Scientist: A tryptophan on a helix marks this site on our target, the DinI-like protein of Escherichia coli retron Ec67.

The target sequence is: MRIEIMIDKEQKISQSTLDALESELYRNLRPLYPKTVIRIRKGSSNGVELTGLQLDEERKQVMKIMQKVWEDDSWLH

The starting minibinder is: SNLTPAERSQAAARVARRFLRLLQMIGQAFVEELGRPVRVLMPRDPDRYLREVPIPPAIEGRVRELVAQYKELLRQMRGL

The two are predicted to dock like this:
Amino acid sequence: MRIEIMIDKEQKISQSTLDALESELYRNLRPLYPKTVIRIRKGSSNGVELTGLQLDEERKQVMKIMQKVWEDDSWLH
Amino acid sequence: SNLTPAERSQAAARVARRFLRLLQMIGQAFVEELGRPVRVLMPRDPDRYLREVPIPPAIEGRVRELVAQYKELLRQMRGL
């Protein structure tokens, strides 16, 4: 499974914050999907892509986990 | 403002996560309707997304509402 995230560089998010986001996604996903690869890039727009899952149920489960990470501020130290 | 660099980065991260949440909800609508991989790339002009991306009628209202929320978030950021 592969997650690609583009962050608009005009939002001026630090690399350490993006690294924390990446780490939190790995922490939540690799127990269920051990071969997870996450790529977070700065670019000219915001984007999300999820690939490498065959079942709709898997995609929905991963989307739900990602949603929790977006909504949870506890890992932003 | 009087925010430290760390506090500014955390505030920017909260805003970015709000954008990503909206894009992911759009992607979820397409997954639920079409069973396709999640793929959303939102142009800086979100009306272009609505013009160029084919949207199934069953989810058109939901997608248009989410894009409207995305546009409002952009306006709030630019108006502040």
């Amino acid at each position: 499974m592969r997650i690609e995230i583009m962050i608009d560089k005009e939002q001026k998010i630090s690399q350490s914050t993006l690294d924390a986001l990446e780490s939190e996604l790995y922490r939540n996903l690799r127990p269920l999907y051990p071969k997870t690869v996450i790529r977070i890039r700065k670019g000219s727009s915001n984007g999300v892509e999820l690939t490498g899952l065959q079942l709709d149920e898997e995609r929905k489960q991963v989307m739900k986990i990602m949603q929790k990470v977006w909504e949870d501020d506890s890992w932003l130290h | 403002s009087n925010l430290t660099p760390a506090e500014r980065s955390q505030a920017a991260a909260r805003v970015a996560r709000r954008f990503l949440r909206l894009l992911q909800m759009i992607g979820q609508a397409f997954v639920e309707e079409l069973g396709r991989p999640v793929r959303v790339l939102m142009p800086r002009d979100p009306d272009r997304y609505l013009r160029e991306v084919p949207i199934p009628p069953a989810i058109e209202g939901r997608v248009r509402e989410l894009v409207a929320q995305y546009k409002e978030l952009l306006r709030q950021m630019r108006g502040l």

Colleague: Every structure and binding effect we discuss is predicted by computation, not measured at the bench.

Scientist: Which way, if any, does Met25→Tyr in the binder's first helix move binding?

Colleague: Predicted binding stays put. Methionine only grazes target Gln67, while tyrosine rests against it and hydrogen-bonds to it and Glu71. Contacts lost elsewhere may offset that. The start remains the running best.

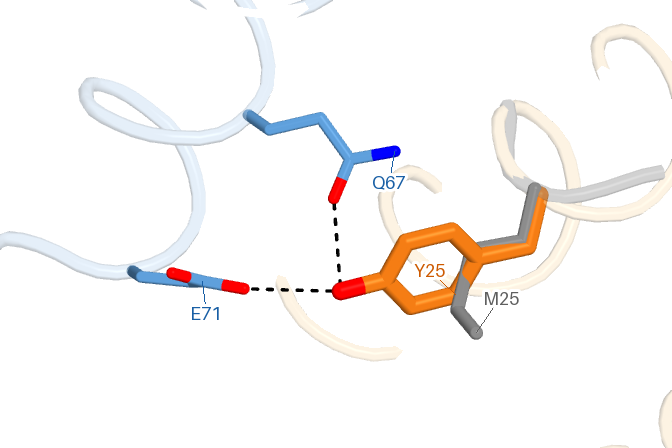
Met25→Tyr beside target Gln67 and Glu71, with the old side chain gray, the new one orange and target residues blue. These views use one predicted model apiece and draw its polar contacts as dashes; the description keeps to bonds found in a majority of the models.

Scientist: Does Gly35→Trp, in a binder loop, favour or disfavour binding?

Colleague: It strongly disfavours predicted binding and is dropped. The glycine backbone hydrogen-bonds to target Arg59. The loop may need glycine's flexibility, but the variant cannot be placed reliably, so the cause is uncertain.

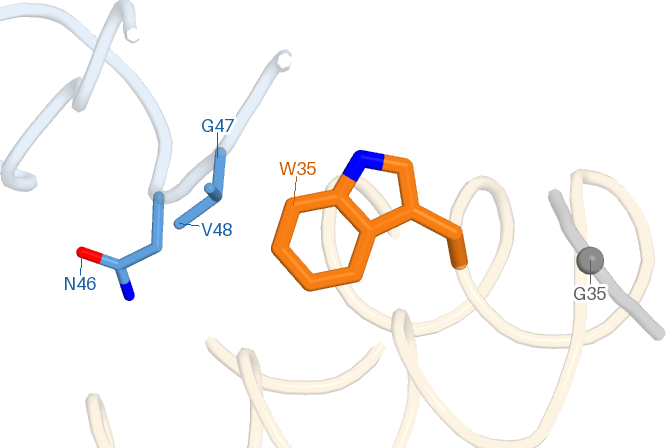
Gly35→Trp, with the old binder overlaid on the new pose and target Asn46, Gly47 and Val48 drawn.

Scientist: How does Arg14→Leu, in the first helix, compare with the running best?

Colleague: Binding is likely impaired, so arginine stays. A salt bridge to target Asp73 gives way to packing against Leu76, while binder Arg17 loses touch with target Trp75 and Leu76.

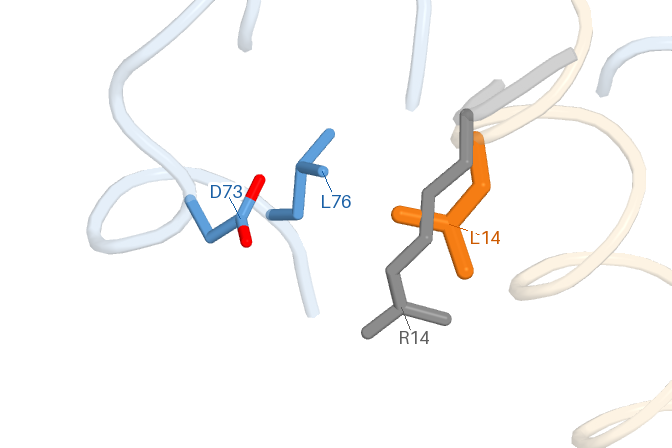
Arg14→Leu near target Asp73 and Leu76.

Scientist: After Gln24→Ile, further along that helix, does the binder hold on more or less avidly?

Colleague: Less avidly, the prediction suggests. Glutamine packs against target Met63, Met66 and Trp70, hydrogen-bonding to Trp70 and the Met63 backbone. Isoleucine touches target Val48 and both methionines but cannot make those bonds, which probably matters. Glutamine stays.

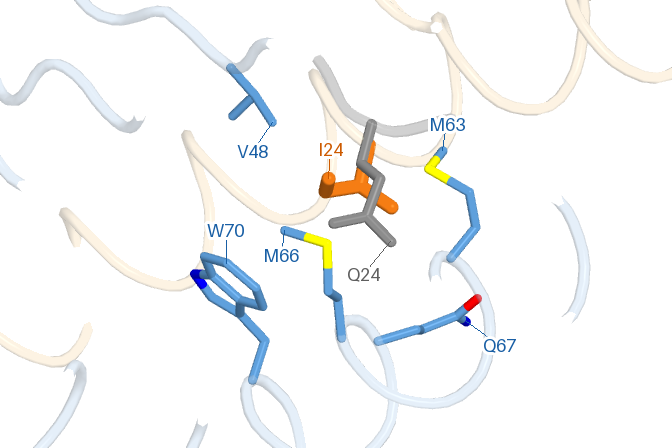
Gln24→Ile among target Val48, Met63, Met66 and Trp70.

Scientist: What would you expect from Arg14→Tyr?

Colleague: Expect roughly unchanged binding, so it isn't kept. Tyrosine gives up the bridge to target Asp73 and finds no lasting partner. Losing that bridge therefore seems insufficient to explain leucine's decline.

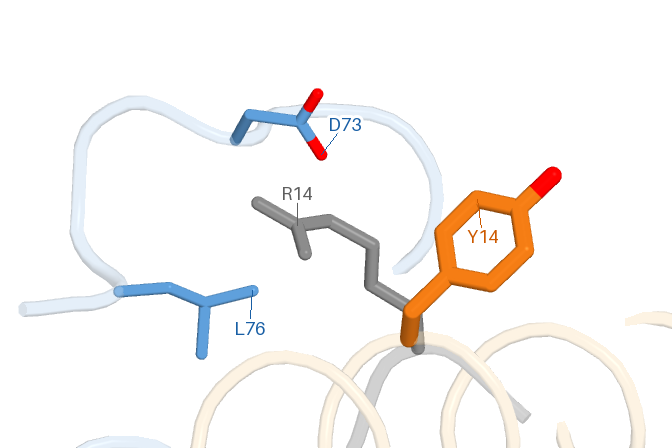
Arg14→Tyr near target Asp73 and Leu76.

Scientist: Would Ala16→Met, also in the first helix, be worth keeping?

Colleague: Yes, predicted binding improves greatly, making this the running best. Alanine touches only target Ile13, whereas methionine also reaches Ile7. Its long, flexible side chain probably fills hydrophobic space that alanine leaves empty.

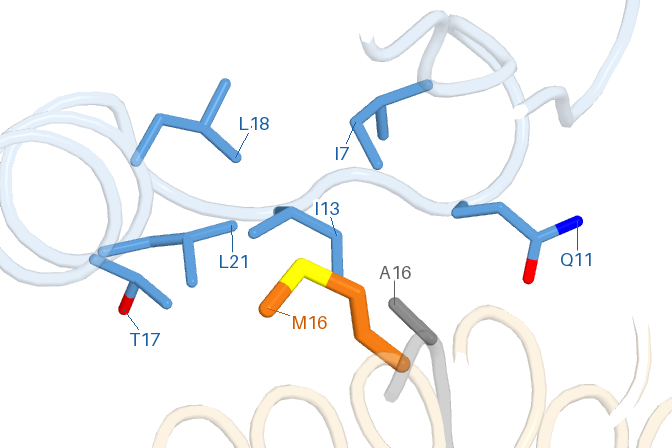
Ala16→Met among target Ile7, Ile13, Leu18 and Leu21.

Scientist: In what direction, if any, does Arg39→Lys on the binder's strand move binding?

Colleague: Neither way, as modelled. Both positively charged side chains lie against target Glu49, so they seem interchangeable here. Arginine stays.

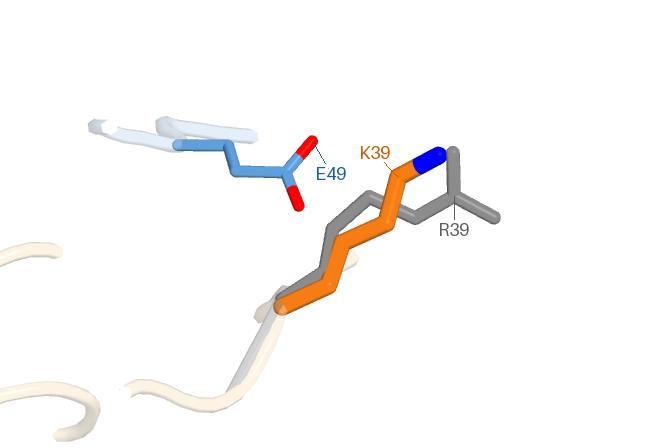
Arg39→Lys beside target Glu49.

Scientist: Do Arg17→Ala, Leu20→Ala and Gln24→Leu, together in the first helix, favour or disfavour binding?

Colleague: They heavily disfavour predicted binding, and none is kept. Both alanines still touch target Trp70, but position 17 loses target Asp73, Trp75 and Leu76, and position 20 loses target Val48. Binder Leu24 offers packing without glutamine's hydrogen bonds. This trial cannot apportion the blame.

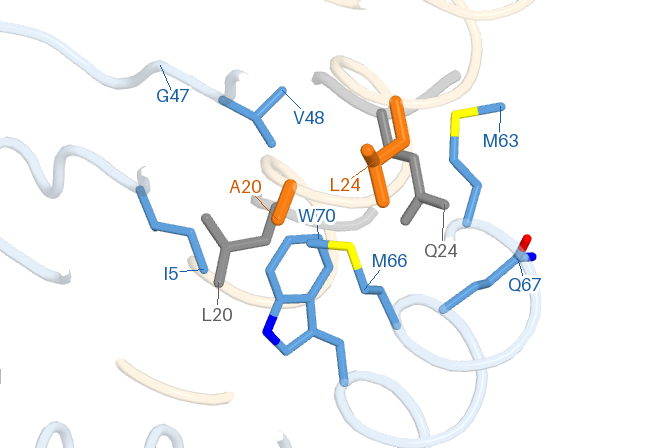
Gln24→Leu and Leu20→Ala near target Val48, Met63, Met66 and Trp70.

Scientist: What is the expected outcome of Arg17→Ala alone?

Colleague: Likely comparable to the running best, which stands. Alanine keeps contact with target Trp70 while shedding arginine's hydrogen bonds and its salt bridge to target Asp73. That suggests the previous loss involves position 20, position 24 or the combination.

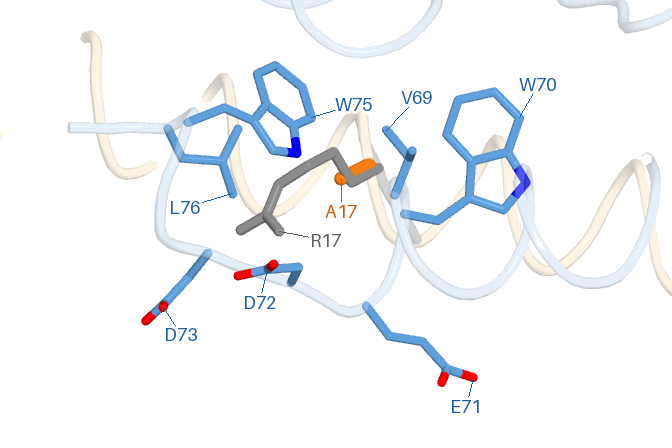
Arg17→Ala beside target Trp70, Asp73, Trp75 and Leu76.

Scientist: And after Arg17→Leu, is binding more or less avid?

Colleague: More avid, by prediction, and this becomes the running best. Leucine lacks arginine's polar bonds but still nestles against target Trp70, Trp75 and Leu76. It plausibly covers this greasy patch better than alanine, without the cost of burying a charge.

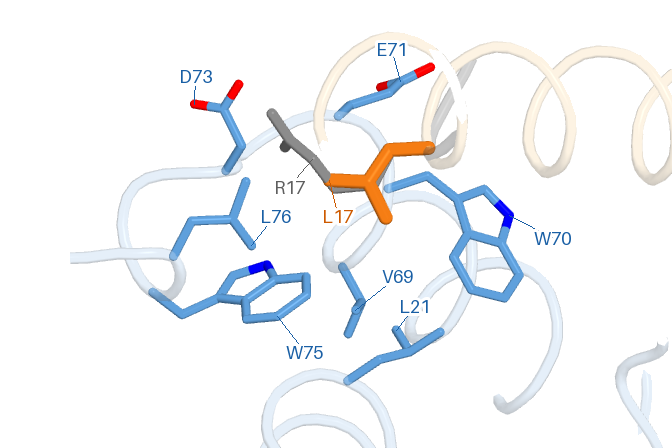
Arg17→Leu beside target Trp70, Trp75 and Leu76.

Scientist: What would you expect from Leu17→Trp, with Arg44→His in a loop and Tyr70→Gln in the binder's third helix?

Colleague: Expect weaker binding, so all are dropped. Tryptophan keeps leucine's partners and adds target Thr17 and Leu21. Histidine has hydrogen bonds where arginine has salt bridges, to target Asp8 and Glu10, and glutamine loses tyrosine's bond to target Asn46. Any of them could be responsible.

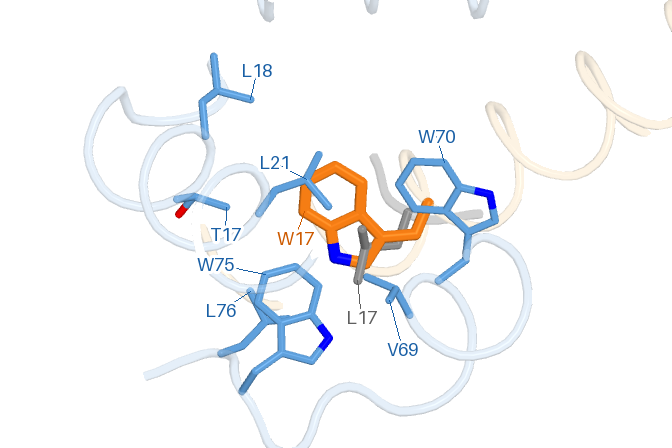
Leu17→Trp among target Thr17, Leu21, Trp70, Trp75 and Leu76.

Scientist: Would Val38→Leu, on the strand, be worth adopting?

Colleague: Not especially; computed binding barely changes, so valine stays. It has no steady contact in the running best, while leucine pairs backbones with target Leu50 and leans on Leu50 and Met63. Those additions bring no clear benefit.

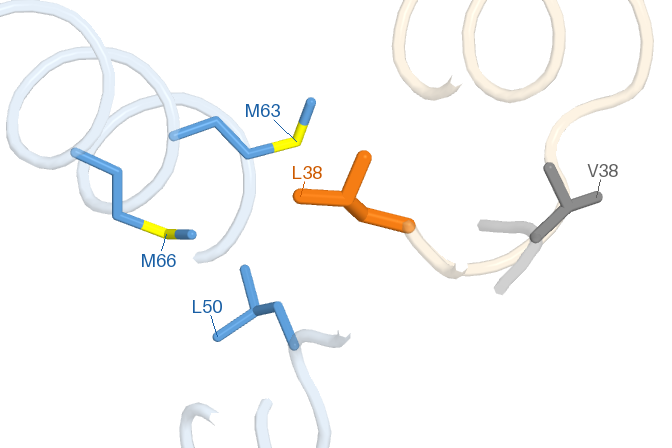
Val38→Leu near target Leu50, Met63 and Met66, with the old binder overlaid on the new pose.

Scientist: Which way, if any, does Phe19→Gln in the first helix move binding?

Colleague: Slightly upward in the prediction, giving a new running best. Phenylalanine rests against target Gln11, whereas glutamine hydrogen-bonds to it, perhaps a better match for that polar neighbour.

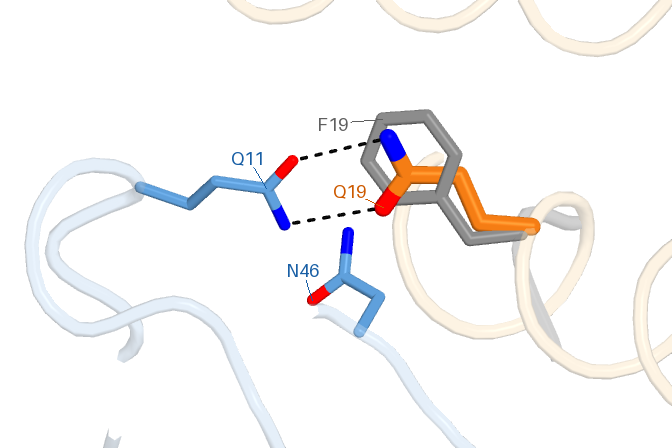
Phe19→Gln beside target Gln11 and Asn46.

Scientist: Does Leu20→Trp favour or disfavour binding?

Colleague: It disfavours modelled binding, so leucine stays. Both touch target Ile5, Ile7, Val48 and Trp70. Tryptophan adds target Leu21, but binder Met16 loses target Ile7, suggesting that the large ring crowds its neighbours.

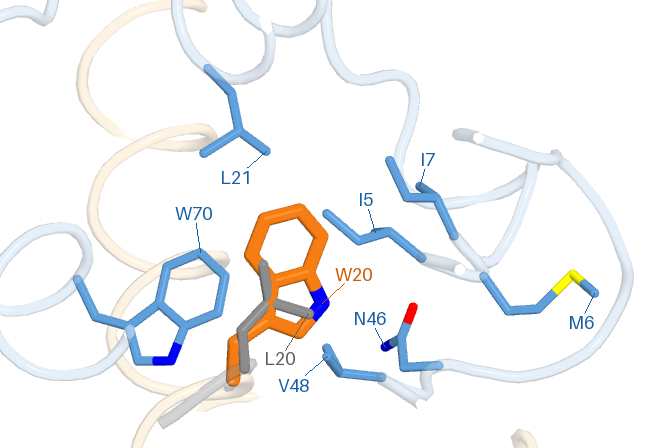
Leu20→Trp among target Ile5, Ile7, Leu21, Val48 and Trp70.

Scientist: How do Ala12→Arg, Arg36→Gly and Val38→Leu together compare with the running best?

Colleague: Binding is likely slightly improved, and all are kept. In the first helix, alanine barely brushes target Ile13, while arginine lies along Lys12. In the loop, glycine's backbone hydrogen-bonds to target Arg59, where binder Arg36 has no steady partner. Leucine again meets target Leu50 and Met63. It changes little alone in the earlier trial, and no single replacement can claim this gain.

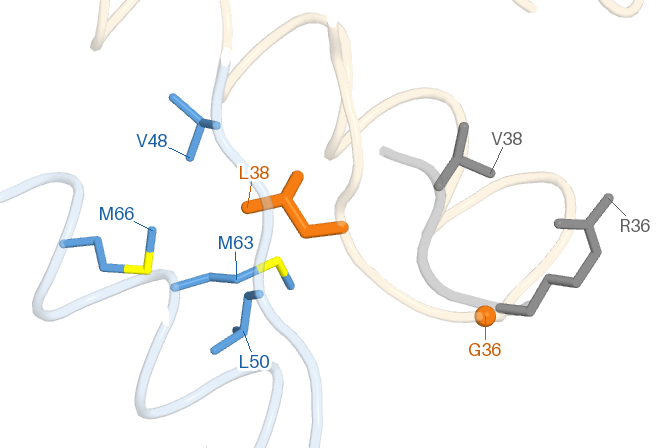
Val38→Leu and Arg36→Gly, with the old binder overlaid on the new pose and target Val48, Leu50, Met63 and Met66 drawn.

Scientist: Which design is best overall?

Colleague: That one, carrying Ala12→Arg, Ala16→Met, Arg17→Leu, Phe19→Gln, Arg36→Gly and Val38→Leu. It is predicted to bind far better than the start, with a confidently modelled interface.

Its sequence is: SNLTPAERSQARARVMLRQLRLLQMIGQAFVEELGGPLRVLMPRDPDRYLREVPIPPAIEGRVRELVAQYKELLRQMRGL

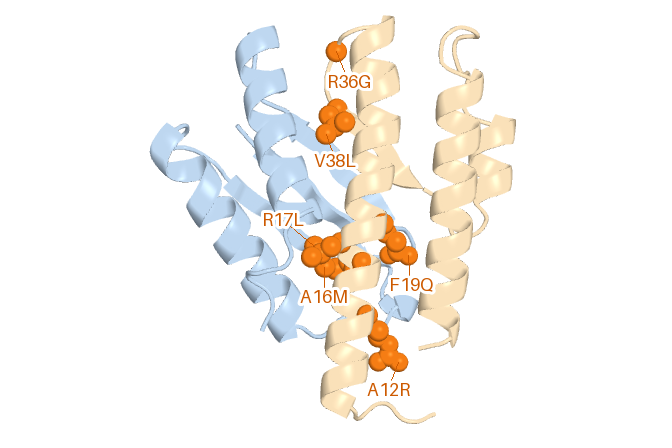
The final complex, with the target pale blue, the binder pale orange and side chains that differ from the start as orange spheres.

Scientist: So what does this target want from a binder?

Colleague: The predictions favour a helix with well-fitted hydrophobic side chains: above all methionine at 16 against target Ile7 and Ile13, then leucines at 17 and 20 around target Trp70. They favour hydrogen-bonding glutamine at binder position 24 and, mildly, at 19. Alongside, binder residues 38, 40 and 42 pair backbones with the target's strand, and binder Arg44 meets the target's acidic Asp8 and Glu10, though its contribution is never isolated. They argue against leucine at binder position 14, tryptophan at 20 or 35, and a purely hydrophobic side chain at 24.